Biochemist: A glutamate juts from a helix of our target, a DUF222 domain-containing protein from the Bacteroidota/Chlorobiota group, and a nanobody's CDR3 wraps around it.

The target is: MNSLATAVARAETELSDAAAAMSIGNMGRARVSARRGVGAFLQTVAAALPTDPGPHAMANLRWVQLHPELPDEIRAAAARLLGGPRNIARGEQASDNPINDARMVIEYFQQTLPDCSTQC

The starting nanobody, numbered sequentially rather than by an antibody scheme, is: QVQLVESGGGSVQAGGSLRLSCAASGNTFSIGMYGWFRQAPGKEREGVAALITSDGSTYYADSVKGRFTVSLDNAKNTVYLQMNSLKPEDTALYYCAALFLVLKGAALKPDAYKYWGQGTQVTVSA

The two are predicted to dock like this:
């Protein structure tokens, strides 16, 4: 079975929770669920990544944010999802569209991992 | 929280045209991919057309390529399927589907999609 399809399915489940939180105006919960979406994807594909992204969603996002060979826009999306005083001090606002920020990160890895080459 | 409602189905003679609409509501600005699917009685649900919202890329099943066109009106959050040169074998219940993420290799695979409409019937008579 295609591990990218499994990773996308796991991430989509978390993004559905983010969407539910957004529909009731709970942006804090939406950001938590979106982080979990990126985490579910990266942990599912971890063996294909150049280094270990860590065991939790927050670690996974920090790995993306600080990984120097990733495009600036992808690192910025991870920073917006992380939020908090450190990222605000670096000029990153908390994400207003956490599902879109999660999609940006996930799609980057979909396009760069070997499994995407067959039908992307 | 995405709701999809299809409309525009009906009966038409072979060679005719129909335009299906899929009105999306809820977190529609977060949708990454839309798909149209169909299911004839006794058959498996099959992919017909798909559209990636970020760049407008489209995908079509070989059986409909050149006859069907999928499009999106972002202002109305409505996806269309223009069906021309209809054949009796196009008779089916047509579904709209959506996914927040994009999975291009599975754009026409029903198992990839999270949100589904209830369907609209298309009947093409000889």
């Amino acid at each position: 079975m295609n591990s990218l399809a499994t990773a996308v399915a796991r991430a989509e489940t978390e993004l559905s929770d983010a969407a539910a939180a957004m529909s009731i105006g709970n942006m804090g919960r939406a950001r938590v669920s979106a982080r979990r979406g990126v985490g579910a994807f990266l942990q599912t594909v971890a063996a294909a990544l150049p280094t270990d992204p860590g065991p939790h969603a927050m670690a996974n996002l920090r790995w993306v944010q600080l990984h120097p060979e990733l495009p600036d826009e992808i690192r910025a999306a991870a920073a917006r999802l992380l939020g908090g005083p450190r990222n605000i001090a670096r000029g990153e606002q908390a994400s207003d569209n956490p599902i879109n920020d999660a999609r940006m990160v996930i799609e980057y890895f979909q396009q760069t991992l070997p499994d995407c080459s067959t039908q992307c | 929280q995405v709701q999809l409602v299809e409309s525009g189905g009906g009966s038409v003679q072979a060679g005719g045209s129909l335009r299906l609409s899929c009105a999306a509501s809820g977190n529609t600005f977060s949708i990454g991919m839309y798909g149209w699917f169909r299911q004839a009685p006794g058959k498996e649900r099959e992919g017909v057309a798909a559209l990636i919202t970020s760049d407008g890329s489209t995908y079509y099943a070989d059986s409909v390529k050149g006859r069907f066109t999928v499009s999106l009106d972002n202002a109305k959050n409505t996806v269309y399927l223009q069906m021309n040169s209809l054949k009796p074998e196009d008779t089916a219940l047509y579904y709209c589907a959506a996914l927040f993420l994009v999975l291009k290799g599975a754009a026409l695979k029903p198992d990839a999609y999270k949100y589904w409409g209830q369907g609209t019937q298309v009947t093409v008579s000889a």

How do they meet?

Structural biologist: Every structure and outcome here is a computational prediction, and none comes from an assay. That glutamate, target E12, hydrogen-bonds to the backbone of binder F100 and L101, whose side chains lie against the target's helices. CDR1 adds contacts alongside. Each mutant is compared with the parent sequence, meaning the best design so far.

Biochemist: In CDR3, F100 rests against target E12, L15, A19 and I99. What does F100Y do?

Structural biologist: It is predicted to be tolerated, without displacing the parent sequence. Tyrosine keeps those contacts and the backbone bonds to target E12 and R103, though binder L103 loses target V8. The hydroxyl seems to add nothing.

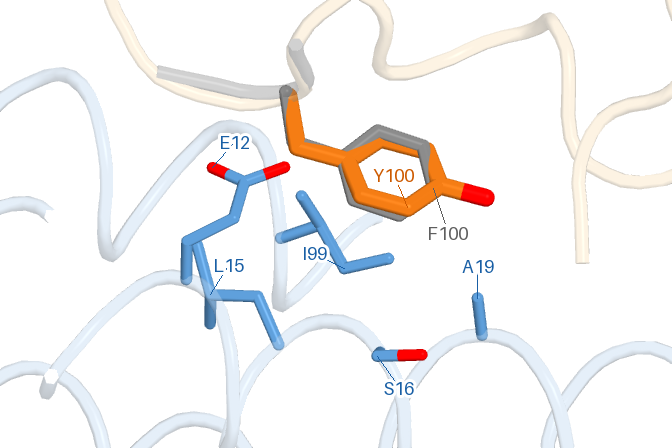
F100Y is shown with the old side chain gray, the new one orange, and target E12, L15, A19 and I99 blue. Each close-up shows one of several predicted models, with close polar atoms joined by dashes; the discussion ignores those that don't recur across predictions.

Biochemist: Binder V102 touches target E107, and its backbone bonds to target Q110. What about V102Y?

Structural biologist: This too is predicted to be tolerated, and valine stays. Both contacts persist. Binder K104 gains a backbone bond to target Q110, while contacts elsewhere with target C120, Q119 and E12 disappear. There appears to be room for a ring.

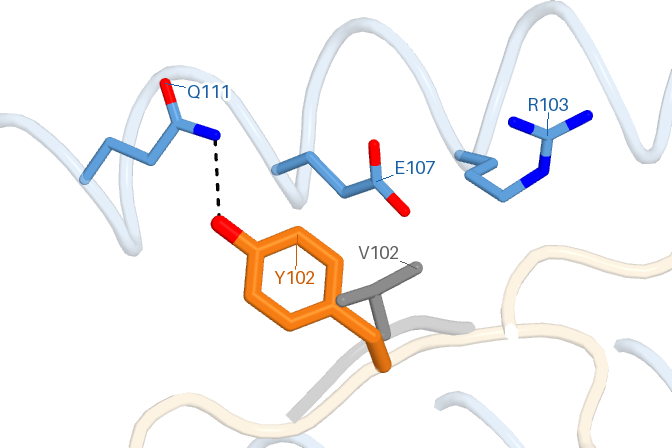
V102Y is shown beside target R103, E107 and Q111.

Biochemist: Binder L101 sits among target V8, A11, E12, L15, R103 and I106. How does L101R fare?

Structural biologist: It is predicted to be severely damaging, and no reliable binding arrangement emerges. A long, charged side chain probably cannot settle into this largely hydrophobic pocket.

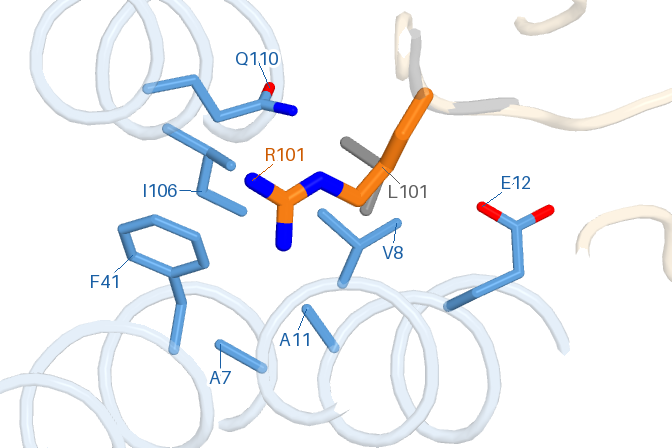
L101R is overlaid on the parent's pose, near target V8, A11, E12 and I106.

Biochemist: F29 in CDR1 grazes target N97 and R103, while A106 in CDR3 has no consistent contact. What happens with F29D plus A106Q?

Structural biologist: The pair is predicted to be strongly advantageous, and this mutant becomes the parent sequence. D29 only brushes target N100 and R103, and Q106 finds no steady partner. Binder S30 gains a hydrogen bond to target N100 and binder Q1 a backbone bond to target A19, while binder G105 loses its bond to target Q119. CDR1 may sit better, but neither mutation can be credited alone.

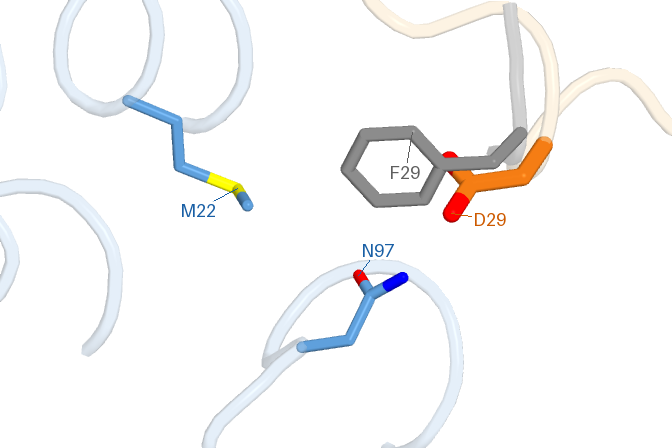
F29D is shown with target M22 and N97.

Biochemist: Binder V102 now has just its backbone bond to target Q110. And V102Q?

Structural biologist: That is predicted to be very damaging, leaving the nanobody's placement uncertain. A backbone bond doesn't explain this. Since tyrosine is tolerated in the earlier parent, the position may need some nonpolar surface.

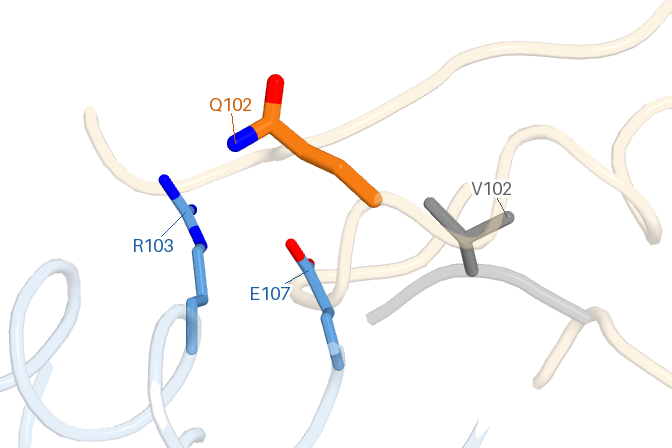
V102Q is shown near target R103 and E107.

Biochemist: Suppose we combine D29S, at the fringe of target N100 and R103, with L101I in the pocket?

Structural biologist: Together they are predicted to be highly damaging. Isoleucine keeps the pocket contacts except target R103, S29 remains marginal, and binder S30 and V102 even gain contacts. Leucine's shape or aspartate's charge may matter, but the effects can't be separated.

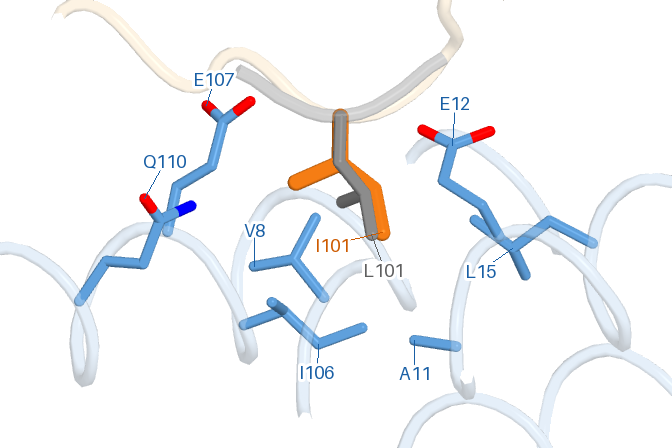
L101I is shown among target V8, A11, E12, L15 and I106.

Biochemist: In CDR1, N27 touches target A19, while S30 touches target I99 and bonds to target N100 and R103. What of N27D with S30Y?

Structural biologist: This mutant is predicted to be severely damaging and yields no dependable complex. Tyrosine may crowd the serine's niche, or the new charge may suit target A19 poorly.

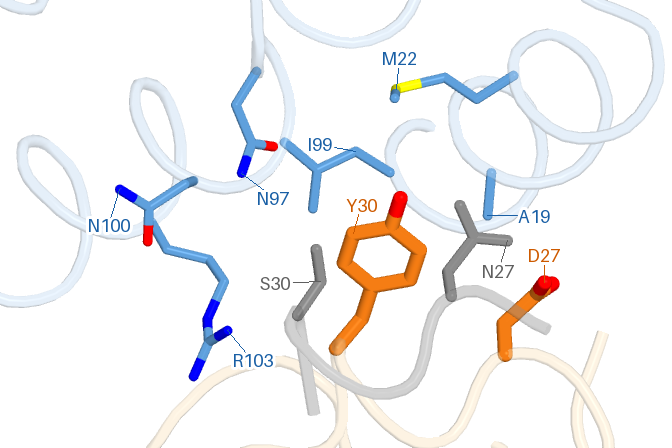
N27D and S30Y are shown with target A19, I99, N100 and R103.

Biochemist: G105 in CDR3 now has no lasting contact. Does G105S matter?

Structural biologist: It is predicted to be tolerated, and the parent sequence stands. Serine reaches target Q119, a peripheral contact that apparently contributes little.

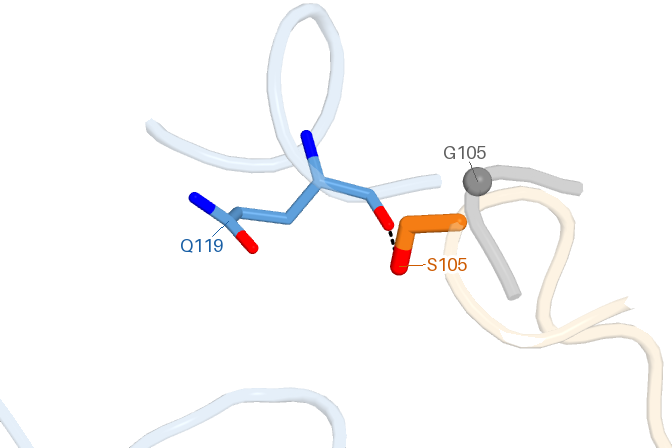
G105S is shown beside target Q119.

Biochemist: Binder D29 skims target N100 and R103, and binder L99 leans on target E12. How about D29F with L99N?

Structural biologist: The combination is predicted to be very damaging, with no trustworthy pose. Restoring phenylalanine may undo part of the earlier gain, and asparagine may be too short to lie along target E12. Either could be responsible.

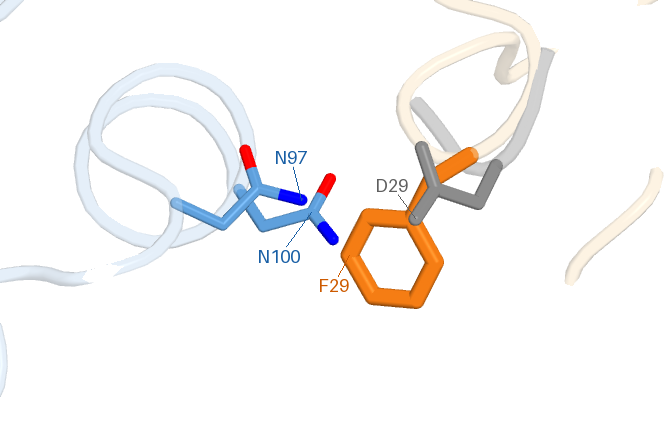
D29F is overlaid on the parent's pose, near target N97 and N100.

Biochemist: G32 in CDR1 hardly reaches target R103. What does G32A do?

Structural biologist: That one methyl group is predicted to be highly damaging. Alanine only grazes target R103 and E107, and binder F100 loses its packing against target E12. Glycine's small size or backbone freedom may help the neighboring loop sit in place.

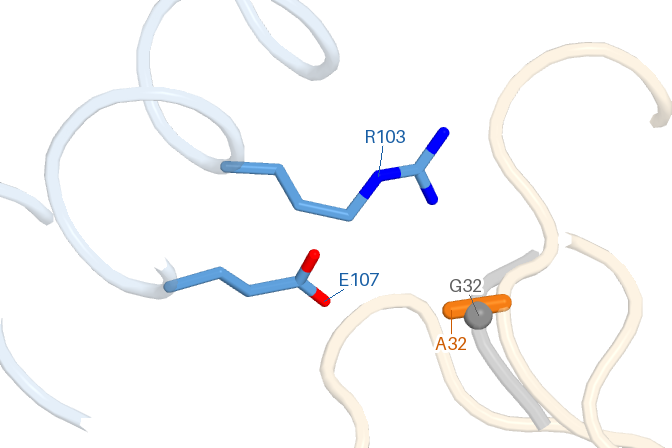
G32A is shown with target R103 and E107.

Biochemist: K114 in CDR3 lies against target E12 and S16. And K114S?

Structural biologist: It is predicted to be advantageous and joins the parent sequence. Serine still touches target E12 and now hydrogen-bonds to it. The lysine has no salt bridge there, so a short, well-placed donor plausibly serves better.

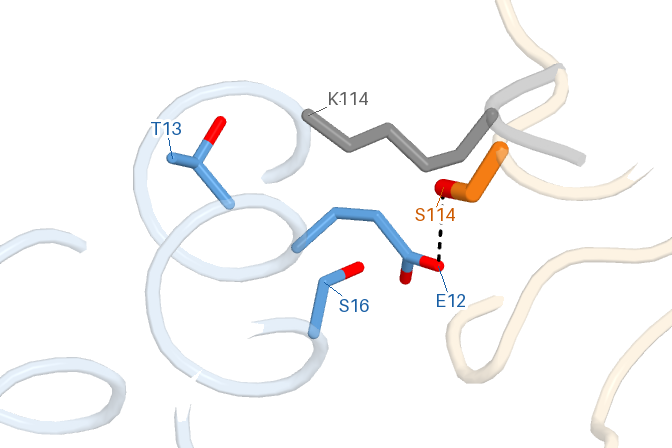
K114S is shown beside target E12, T13 and S16.

Biochemist: Binder L103 covers target A5 and V8. What follows from L103V?

Structural biologist: The mutation is predicted to be damaging. Valine meets target L15 instead, while binder L99 loses target E12 and binder K104 loses target C120. That suggests a shifted pose, perhaps because leucine's reach helps hold the loop in register.

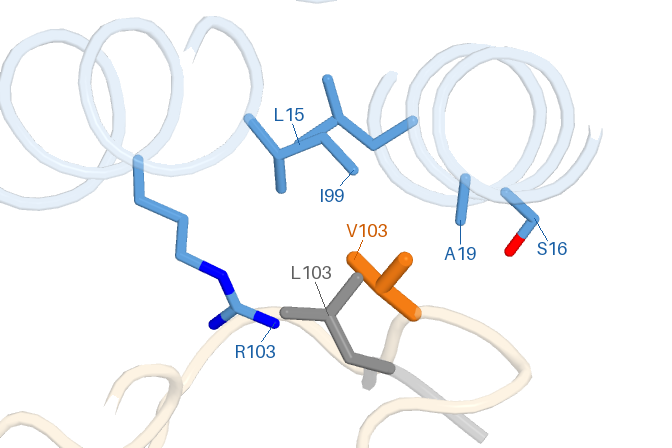
L103V is shown with the parent overlaid on the mutant's pose, near target L15, S16, A19, I99 and R103.

Biochemist: Back at binder L99, which rests on target E12, what about L99K?

Structural biologist: Lysine is predicted to be advantageous, so the parent sequence takes it up. It keeps the packing and adds a salt bridge to target E12. Its hydrocarbon stem probably stands in for leucine while its tip pairs with the carboxylate.

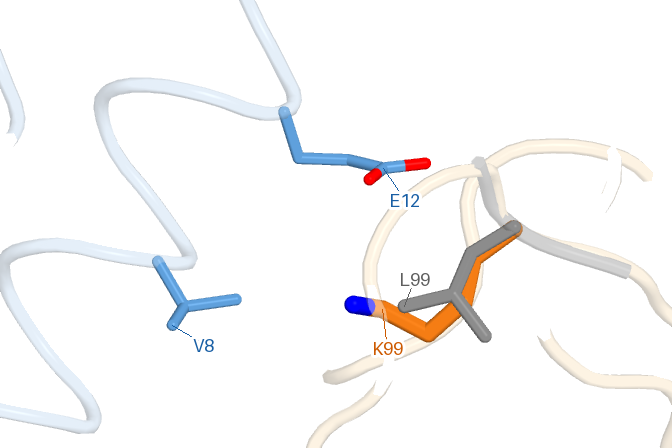
L99K is shown with target V8 and E12.

Biochemist: Binder D29 now hydrogen-bonds to target N97, and Y115 in CDR3 brushes target S16 and A19. How do D29G and Y115W fare together?

Structural biologist: They are predicted to be strongly damaging. Tryptophan settles against target S16, but glycine lacks the bond to target N97, and binder Q1 loses target A20. Losing aspartate is a plausible cause, though tryptophan's bulk could also contribute.

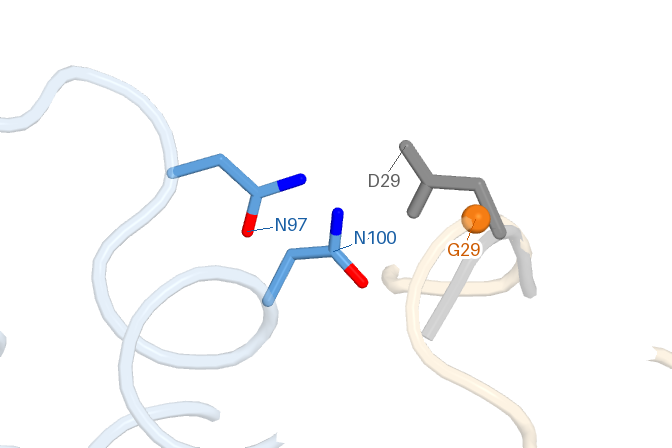
D29G is shown near target N97 and N100.

Biochemist: Binder S30 bonds to target N100, and binder K99 pairs with target E12. What about S30A plus K99A?

Structural biologist: Trimming both is predicted to be severely damaging. A30 still touches target I99 and keeps its backbone bond to target R103, but the bond to target N100 and the salt bridge are gone. Those polar losses likely explain it, in unknown shares.

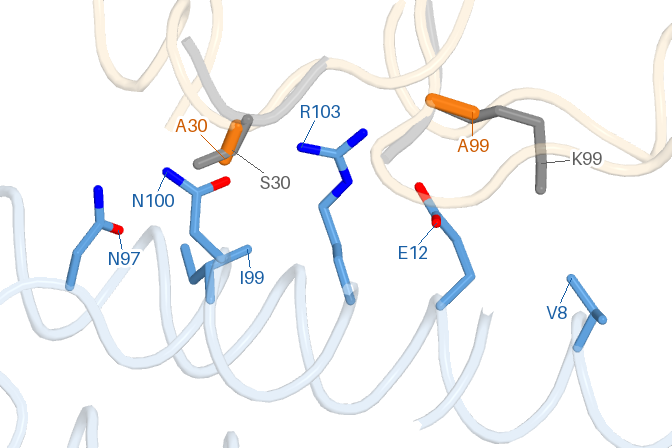
S30A and K99A are shown with target E12, I99, N100 and R103.

Biochemist: Binder L101 still occupies the pocket by target V8, L15 and I106. What does L101E do?

Structural biologist: It is predicted to be very damaging, and the nanobody has no convincing placement. Glutamate would bury a charge close to target E12. Given arginine's similar outcome, the pocket seems to reject either sign.

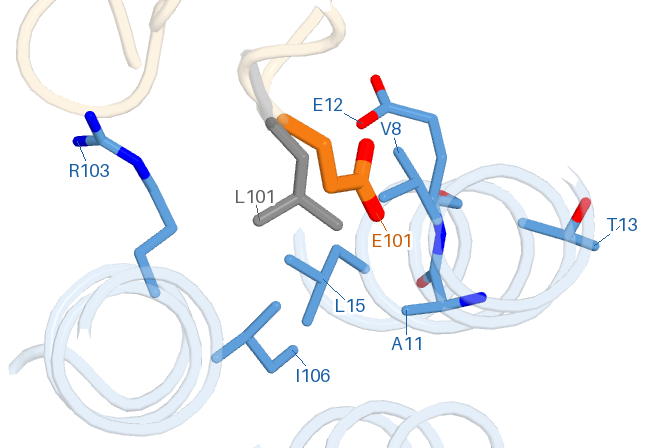
L101E is overlaid on the parent's pose, among target V8, E12, L15 and I106.

Biochemist: And K99D, at the binder's salt bridge to target E12?

Structural biologist: Reversing the charge is predicted to be highly damaging, with no well-defined complex. Aspartate probably repels the glutamate and lacks the reach of leucine or lysine.

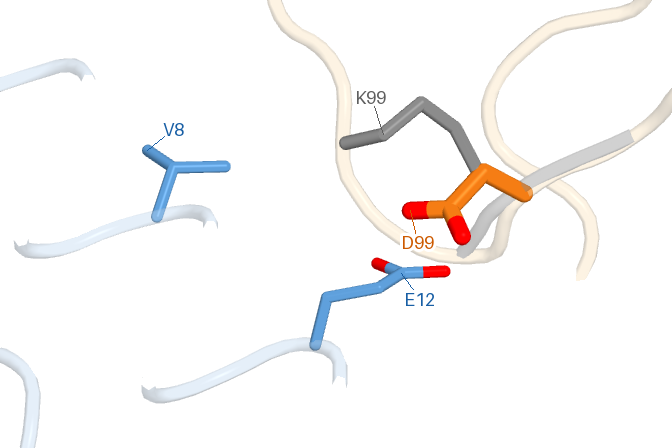
K99D is overlaid on the parent's pose, beside target V8 and E12.

Biochemist: Binder Y115 makes only glancing contact with target S16 and A19. What about Y115F?

Structural biologist: It is predicted to be tolerated, leaving the parent sequence unchanged. Phenylalanine rests against target S16, so the hydroxyl looks dispensable.

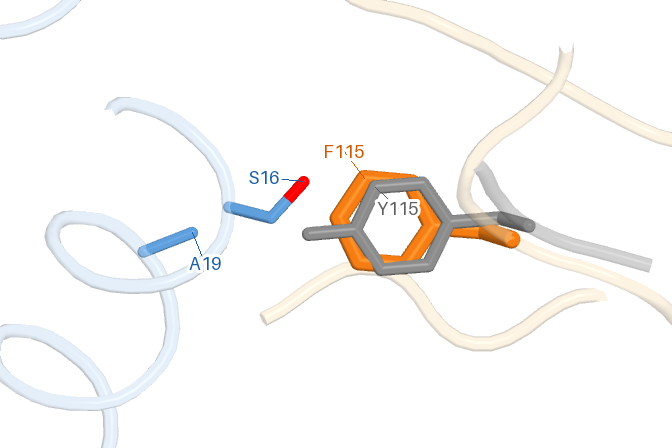
Y115F is shown with target S16 and A19.

Biochemist: Which design comes out best overall?

Structural biologist: The one carrying F29D, L99K, A106Q and K114S. It is predicted to bind far better than the starting nanobody, with a confidently modelled interface.

Its sequence is: QVQLVESGGGSVQAGGSLRLSCAASGNTDSIGMYGWFRQAPGKEREGVAALITSDGSTYYADSVKGRFTVSLDNAKNTVYLQMNSLKPEDTALYYCAAKFLVLKGQALKPDAYSYWGQGTQVTVSA

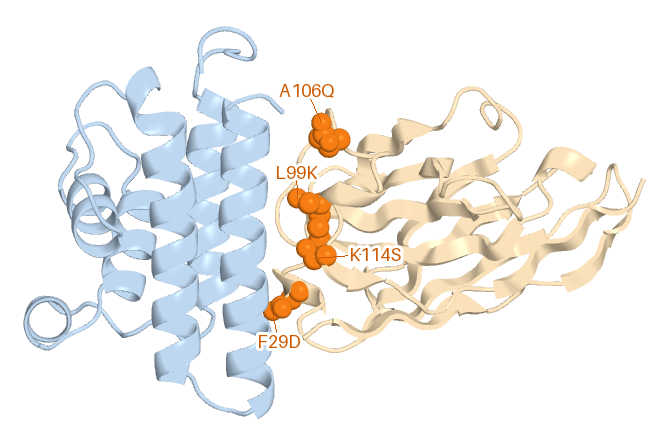
The final complex is shown with the target pale blue, the binder pale orange, and side chains that differ from the start as orange spheres.

Biochemist: So what does this target want from a binder?

Structural biologist: The predictions favor a hydrophobic CDR3 core with polar partners around target E12. On the binder, that means an aromatic ring at 100, leucine at 101 in the pocket between the helices, valine or possibly tyrosine at 102, and leucine at 103 reaching target A5 and V8. Target E12 is best met by lysine at binder position 99 and serine at 114, alongside the loop's backbone bonds.

In CDR1, they favor glycine at 32, with D29 and S30 bonding to target N97 and N100, although the evidence for those two comes only from paired mutations. They disfavor charge at binder position 101, aspartate at 99, glutamine at 102, a shorter side chain at 103 and even a methyl at 32. Modest changes at binder positions 105 and 115 appear to make little difference.